Biochemist: This site on an SCP domain-containing protein from Bacillota mixes aromatic rings, charges of both signs and exposed strand backbone. How can a nanobody cover the greasy parts while satisfying the polar groups it buries?

The target sequence: MAELVNAERLAAGLQPLRLDPGLSRVARLKSRDFVTGGYFGHESPTYGSPFEMMKQFGFTYRMAGENIALGHRTPEQVHEAWMNSPGHRSNILNPDFDTIGVGYYEYGWTQMFIQSR

The starting nanobody: QVQLQESGGGLVQAGGSLRLSCAASGNLSSNYDMGWYRQAPGKEREFVASISRSGRTLYADSVKGRFTISRDNAKNTVYLQMNSLKPEDTAVYYCAVMPPIIGSDAIERVYWGQGTQVTVSS

Predicted starting complex, target first:
């Protein structure tokens, strides 16, 4: 999933995002949260907003973003769906982000983006 | 453009208390969280506390039970009551405004103030 994002960014003339293992653990927790919690949305009953969640797990940023999806079976399918959605594509192609975390849990997909610098 | 004005920093003995305040002004959305970050010498800036417009609070583990965040929405002002201060709380404290935009995707930009120094002597 991160490789697909960075291929897209390279094709658009952007710098690649650094894949952060810690942010990826948070992204996987988000996917697990909405799959097991029976909801689909950016707001979690457990963790609050994605921004509250990132803060709770120790991330500081100038800007952050989140894309989520549910039901796609492959990374390629979810990537294509996000790239065909203007808001989600805008996060993937945002030149200000420098870091990505990626998470998967039982057809739940999460990308978390940070401008750390 | 958002303008943040912090006050209330200073020098205090370990075990003491301080109250920080910060007023926000400028072109703010109708929905924004407010909060506090801190940066100790030689360390990365870290999250301390946040409070949503509806009053939902979040604290870093290192300050839970000692610090209390509150806000006055009519004044666009956030407060941080810091009790039982320790030398490791010594840092520049930055007020923050965080207006999330949440639709099918989500994005948030943090706006920080200039900071106020808090020094806790042993």
């Amino acid at each position: 999933m991160a490789e697909l994002v960075n291929a897209e960014r390279l094709a658009a003339g952007l710098q690649p995002l650094r894949l952060d293992p810690g942010l990826s653990r948070v992204a996987r927790l988000k996917s697990r949260d909405f799959v097991t919690g029976g909801y689909f949305g950016h707001e979690s009953p457990t963790y609050g907003s994605p921004f509250e969640m990132m803060k709770q797990f120790g991330f500081t940023y100038r800007m952050a973003g989140e894309n989520i999806a549910l039901g796609h079976r492959t990374p390629e399918q979810v990537h294509e769906a996000w790239m065909n959605s203007p808001g989600h594509r805008s996060n993937i192609l945002n030149p200000d982000f420098d870091t990505i975390g990626v998470g998967y849990y039982e057809y739940g997909w999460t990308q978390m983006f940070i401008q750390s610098r | 453009q958002v303008q943040l004005q912090e006050s209330g920093g200073g020098l205090v003995q370990a075990g003491g208390s301080l109250r920080l305040s910060c007023a926000a002004s400028g072109n703010l959305s109708s929905n924004y969280d407010m909060g506090w970050y801190r940066q100790a010498p030689g360390k990365e800036r870290e999250f301390v506390a946040s409070i949503s417009r509806s009053g939902r609070t979040l604290y870093a583990d290192s300050v839970k039970g000692r610090f209390t965040i509150s806000r006055d929405n009519a004044k666009n002002t956030v407060y941080l009551q810091m009790n039982s201060l320790k030398p490791e709380d010594t840092a520049v404290y930055y007020c923050a405004v965080m207006p999330p935009i949440i639709g099918s995707d989500a994005i948030e930009r943090v706006y920080w103030g200039q900071g106020t120094q808090v020094t806790v002597s042993s």

Structural biologist: It approaches mainly through CDR3, with help from CDR2 and the framework. All structures and effects here come from comparing computer-predicted interfaces, not from measurement. Numbering runs sequentially along each chain, without an antibody scheme.

Biochemist: Take Ile102 to Tyr with Val110 to Ile, in CDR3.

Structural biologist: Ile102 rests against the target's His42 and Phe51, while Val110 lies on target Tyr61 and pairs backbones with Arg62. The variant is predicted to impair binding. The new residues keep the same partners, so the contacts don't explain the loss, and neither substitution can be blamed alone.

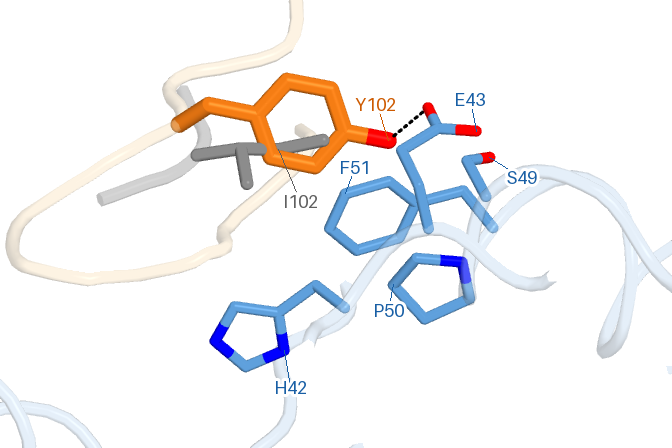
Ile102 to Tyr near target His42 and Phe51, with the old side chain gray, the new one orange and target residues blue. Each close-up shows one of several predicted models, with close polar atoms joined by dashes; the description keeps to bonds found in a majority of the models.

Biochemist: What about Ser104 to Asp with Ala106 to Arg?

Structural biologist: Ser104 makes backbone hydrogen bonds to target His42 and His88. Ala106 nestles against His42 and Phe51, its backbone bonding to Glu66 and Asn91. Predicted affinity falls sharply, and no reliable binding arrangement emerges. Arginine may not fit where a methyl group does, though the aspartate could also contribute.

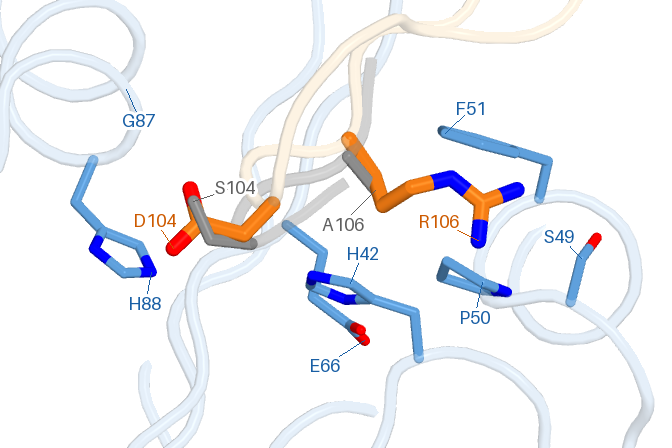
Ser104 to Asp and Ala106 to Arg, with target His42, Phe51, Glu66 and His88.

Biochemist: And Asp105 to Asn?

Structural biologist: Asp105 sits against the target's Gly87 and His88. The substitution is computed to be favorable, and joins the parent sequence. Asn105 keeps those neighbors and hydrogen-bonds to Asn91 and the Gly87 backbone. An amide can donate hydrogen bonds where a carboxylate only accepts, which probably explains the gain.

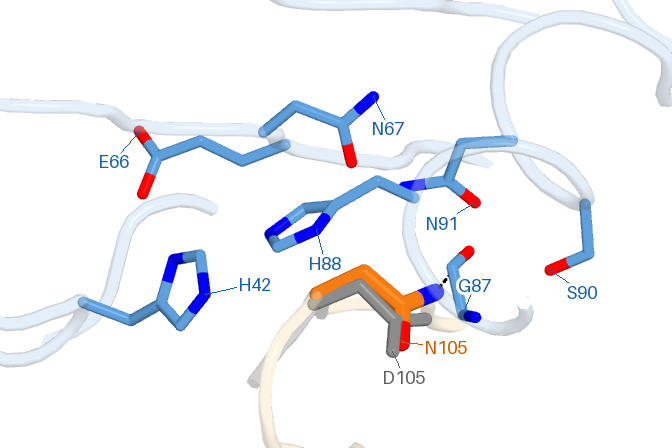
Asp105 to Asn beside target Gly87, His88 and Asn91.

Biochemist: How does Ile107 to Met with Arg109 to Phe fare?

Structural biologist: Ile107 touches target Met63 and Phe97, and Arg109 lies along Met63 and forms a salt bridge with Asp96. This is predicted to impair binding severely. Both replacements still reach Met63, but the Phe97 contact and the salt bridge vanish. Either loss could matter.

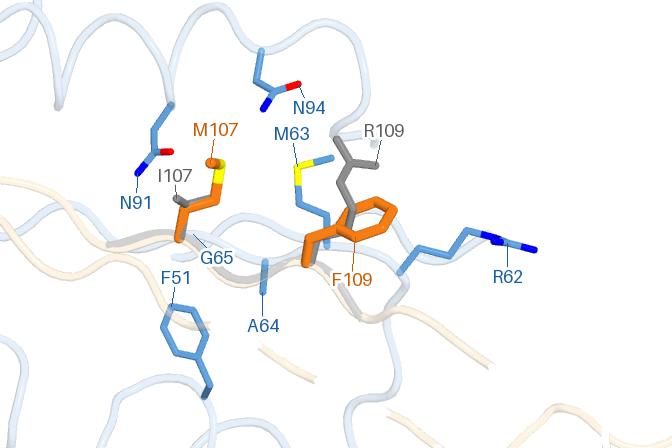
Ile107 to Met and Arg109 to Phe around target Met63.

Biochemist: Suppose we combine Leu58 to Phe, in CDR2, with Ile107 to Phe.

Structural biologist: Leu58 leans on target Glu52 and Gln56, and Ile107 on Met63 and Phe97. The pair is computed to be strongly unfavorable. The rings keep those partners, yet the binder's Arg109 loses its bridge to target Asp96, and its Asn105 fits less closely against Asn91. Extra bulk may displace CDR3, but the substitutions aren't separated.

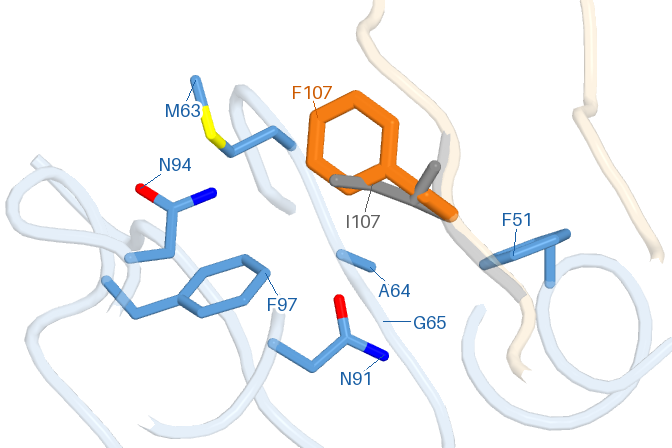
Ile107 to Phe near target Met63 and Phe97.

Biochemist: What happens with Gly103 to Gln and Glu108 to Asp?

Structural biologist: Gly103 only grazes target His42. Glu108 lies against the target's Phe51, forms a salt bridge with Lys55, hydrogen-bonds to Tyr61 and pairs backbones with Ala64. Predicted affinity falls steeply, leaving the complex uncertain. Aspartate keeps the charge but may be too short to reach those side chains. Losing glycine could also strain the loop.

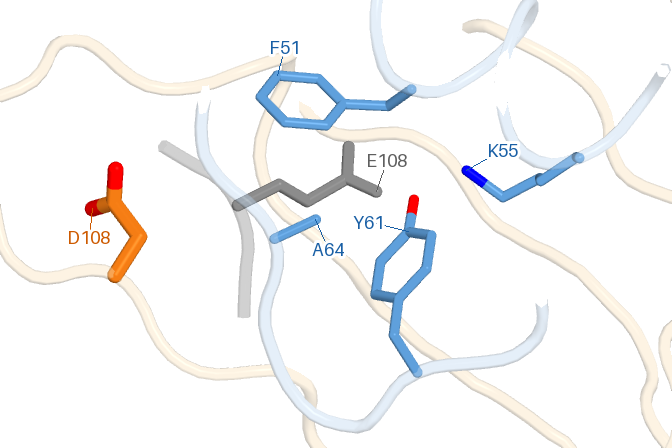
Glu108 to Asp, overlaid on the parent's pose, with target Phe51, Lys55 and Tyr61.

Biochemist: And Glu108 to Met with Val110 to Asp?

Structural biologist: Glu108 engages target Lys55 and Tyr61, and Val110 lies against Tyr61 and Arg62. The combination is computed to be highly unfavorable, with no dependable docking. Methionine has length but no charge, while aspartate puts a charge beside an aromatic ring, so both are plausible culprits.

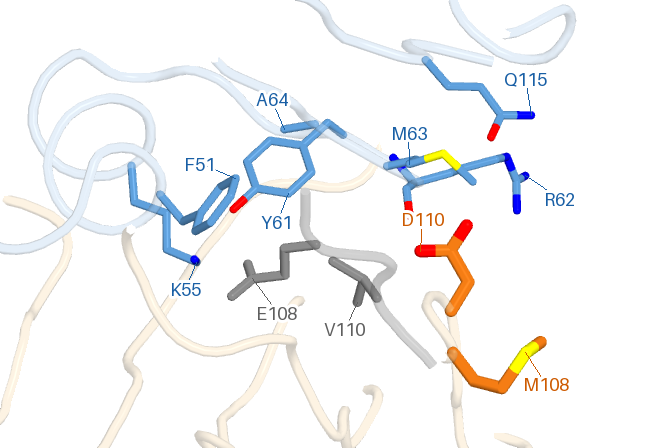
Glu108 to Met and Val110 to Asp, overlaid on the parent's pose, near target Lys55, Tyr61 and Arg62.

Biochemist: Consider Glu108 to Val with Val110 to Tyr.

Structural biologist: These positions flank target Tyr61 and pair with the backbone at Ala64 and Arg62. The variant is predicted to impair binding greatly, and its placement is unresolved. Valine cannot replace the salt bridge to Lys55, and tyrosine may crowd the strand.

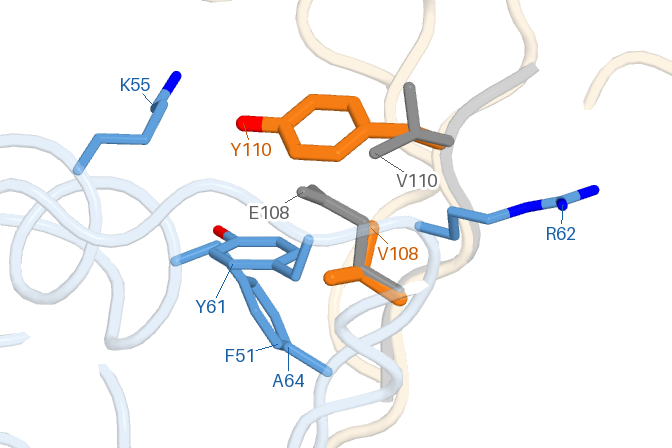
Glu108 to Val and Val110 to Tyr, with target Lys55, Tyr61 and Arg62.

Biochemist: What of Gly103 to Arg with Ile107 to Pro?

Structural biologist: Gly103 skims target His42, and Ile107 covers Met63 and Phe97. Predicted affinity falls a long way, with no trustworthy complex to inspect. Proline could distort the stretch between the binder's Ala106 and Glu108, whose backbones bond to the target, though arginine's share is unknown.

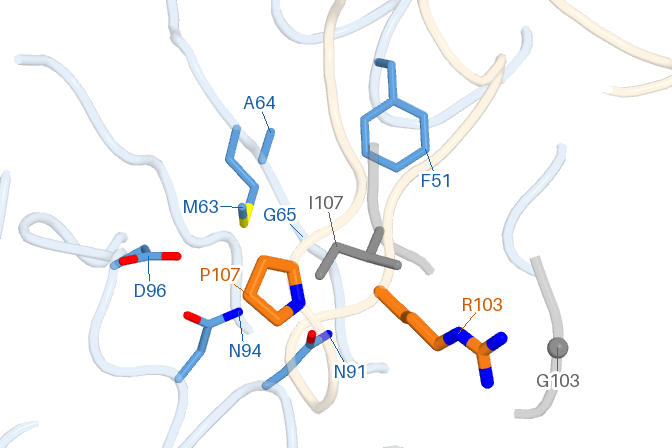
Gly103 to Arg and Ile107 to Pro, overlaid on the parent's pose, with target Met63, Ala64 and Gly65.

Biochemist: How about Ile102 to Asn alone?

Structural biologist: In the current parent sequence, Ile102 touches target His42. Predicted affinity is essentially unchanged, so the parent sequence stays. Asn102 finds no lasting partner and some nearby contacts slip, but the binder's Ile101 reaches target Met63 and its Ile107 reaches Gly65. That rearrangement may compensate.

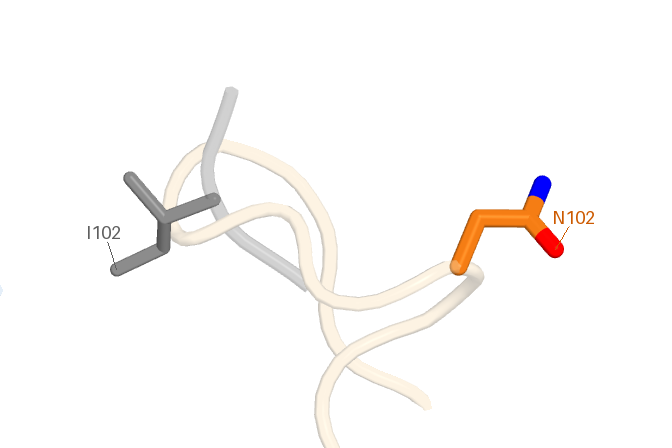
Ile102 to Asn, with the old binder overlaid on the new pose and no target residue close enough to draw.

Biochemist: And the binder's Ser52 to Thr, in CDR2?

Structural biologist: That serine has no consistent contact with the target. The substitution is predicted to improve binding and is carried forward. Thr52 just brushes target Glu52, and the binder's Asp33, in CDR1, no longer sits close to that glutamate. The benefit may be indirect, through reduced repulsion between like charges.

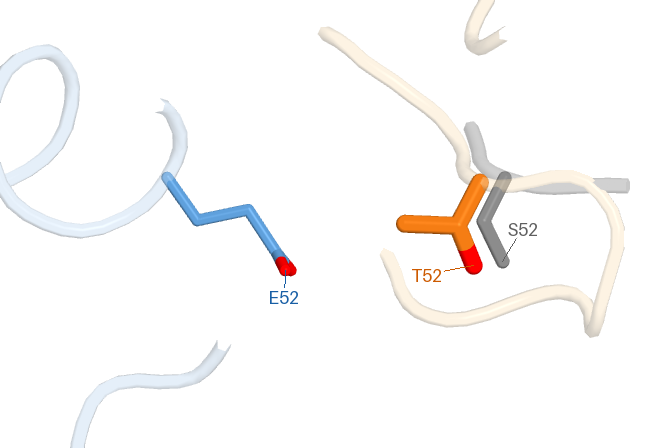
Binder Ser52 to Thr beside target Glu52.

Biochemist: What does Ser104 to Gly do?

Structural biologist: Ser104 provides the backbone hydrogen bonds to target His42 and His88. Predicted affinity falls. Gly104 loses those bonds and only grazes His42, while the binder's Pro100 and Ile102 lose contact with target Phe51 and His42, respectively. Glycine's flexibility probably loosens this turn.

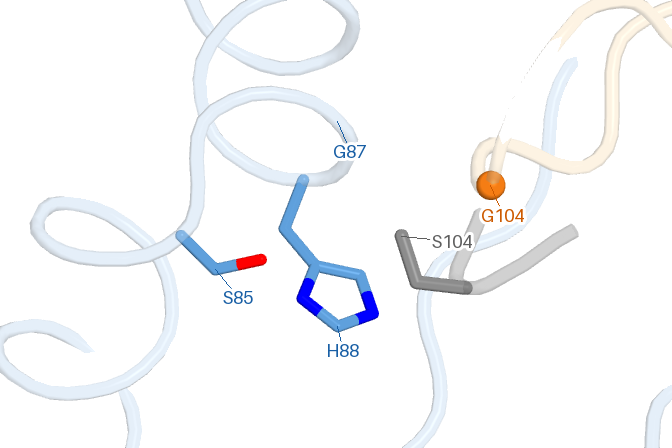
Ser104 to Gly near target Ser85, Gly87 and His88.

Biochemist: And Val110 to Pro?

Structural biologist: Val110 rests on target Tyr61 and Arg62, pairing backbones with the latter. Proline is computed to be very unfavorable, and no convincing complex forms. It lacks an amide hydrogen and restricts the backbone, so it likely disrupts that strand pairing.

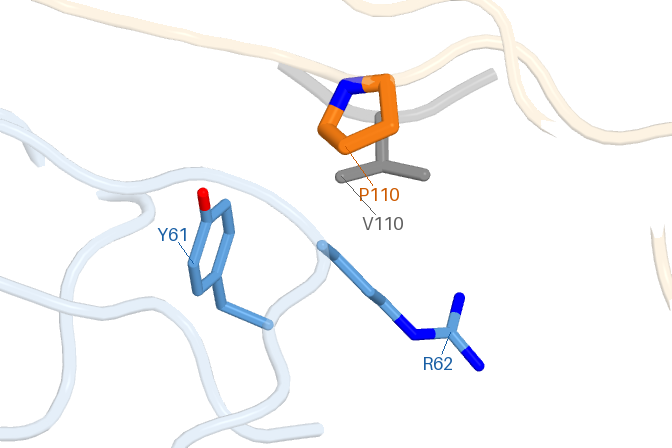
Val110 to Pro beside target Tyr61 and Arg62.

Biochemist: Take Ile102 to Ser together with Glu108 to Ser.

Structural biologist: Ile102 contacts target His42, while Glu108 engages Phe51, Lys55, Tyr61 and Ala64. The variant is predicted to impair binding heavily, and its position is indeterminate. Since position 102 tolerates polar asparagine, losing the glutamate is the likelier cause, although it isn't isolated.

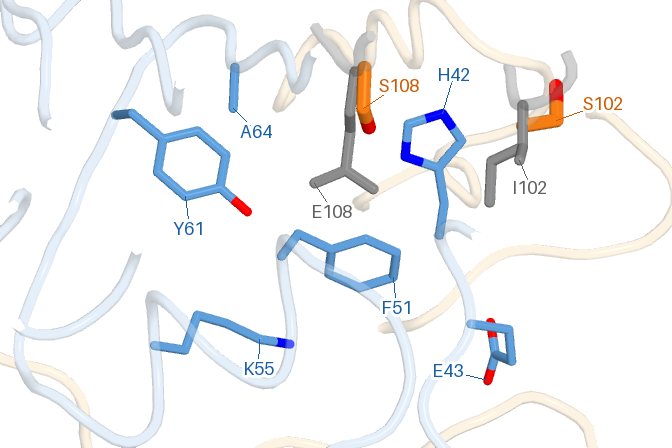
Ile102 to Ser and Glu108 to Ser, with target His42, Phe51, Lys55 and Tyr61.

Biochemist: What about Pro100 to Ala with Val110 to Ile?

Structural biologist: Pro100, in CDR3, touches target Phe51, and Val110 sits against Tyr61 and Arg62. Predicted affinity rises, and both substitutions enter the parent sequence. Ala100 still meets Phe51, and Ile110 keeps Tyr61 and the backbone pairing with Arg62. In the framework, Trp112 regains contact with target Tyr61, and Arg45 replaces Phe47 in bonding to target Thr60. Alanine may let the loop settle, or isoleucine may fit better. Ile110 also appears in the unfavorable variant with Tyr102, so its own contribution is unclear.

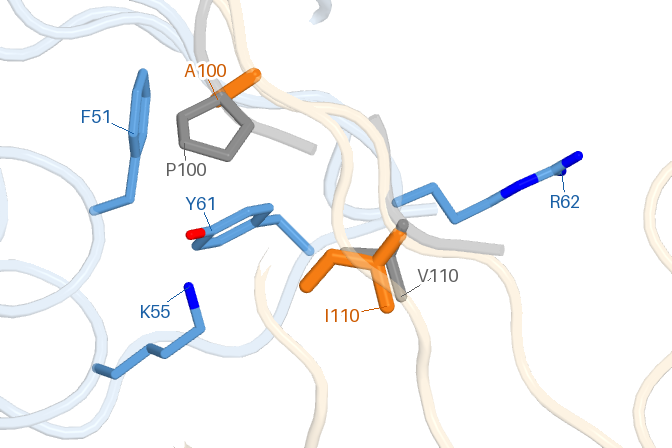
Pro100 to Ala and Val110 to Ile, with target Phe51, Tyr61 and Arg62.

Biochemist: And Ser104 to His?

Structural biologist: Ser104 bonds through backbone to target His42 and His88. The substitution is computed to be about neutral and isn't retained. His104 preserves those bonds. Set beside the glycine result, this suggests that backbone shape matters more here than serine's hydroxyl.

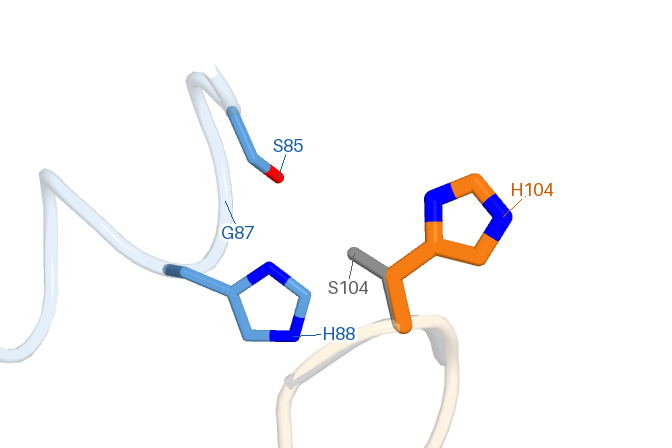
Ser104 to His near target Ser85, Gly87 and His88.

Biochemist: Which design comes out best overall?

Structural biologist: The one carrying Ser52 to Thr, Pro100 to Ala, Asp105 to Asn and Val110 to Ile. Its predicted binding is far better than the starting nanobody's, with a confidently modelled interface.

Its sequence: QVQLQESGGGLVQAGGSLRLSCAASGNLSSNYDMGWYRQAPGKEREFVASITRSGRTLYADSVKGRFTISRDNAKNTVYLQMNSLKPEDTAVYYCAVMPAIIGSNAIERIYWGQGTQVTVSS

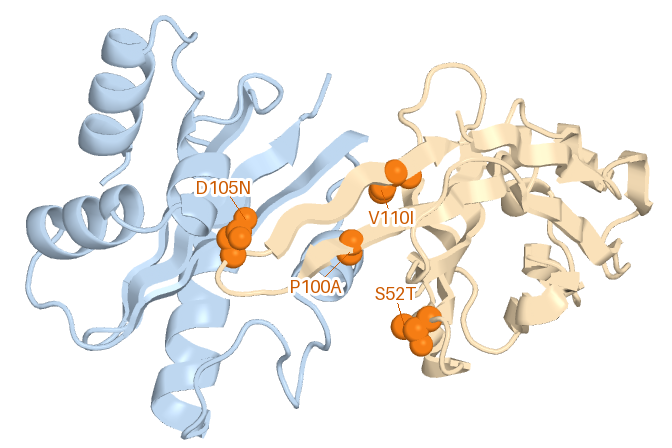
The whole final complex, target pale blue and binder pale orange, with side chains that differ from the start as orange spheres.

Biochemist: So what does this target want from a binder?

Structural biologist: The predictions favor a CDR3 whose backbone pairs with the target's Glu66, Ala64 and Arg62 through binder positions 106, 108 and 110. Along that stretch they favor small Ala106, Ile107 against target Met63 and Phe97, Glu108 reaching Lys55 and Tyr61, Arg109 facing Asp96, and a branched aliphatic residue at 110 beside Tyr61. The evidence for these side chains comes mostly from paired substitutions.

Single substitutions support a neutral amide at binder position 105, bonding to target Gly87 and Asn91, and threonine at binder position 52. Position 102 accepts isoleucine or asparagine, and 104 serine or histidine. Alanine at 100 is favored in company with Ile110. In CDR2, Arg56 bridges to target Glu43 and Glu52, though no variant tests it.

The predictions argue against proline at 110 and glycine at 104. Every variant replacing the binder's Gly103, Ala106, Ile107 or Glu108 is also computed to be much worse, always alongside another substitution, so those residues are best preserved.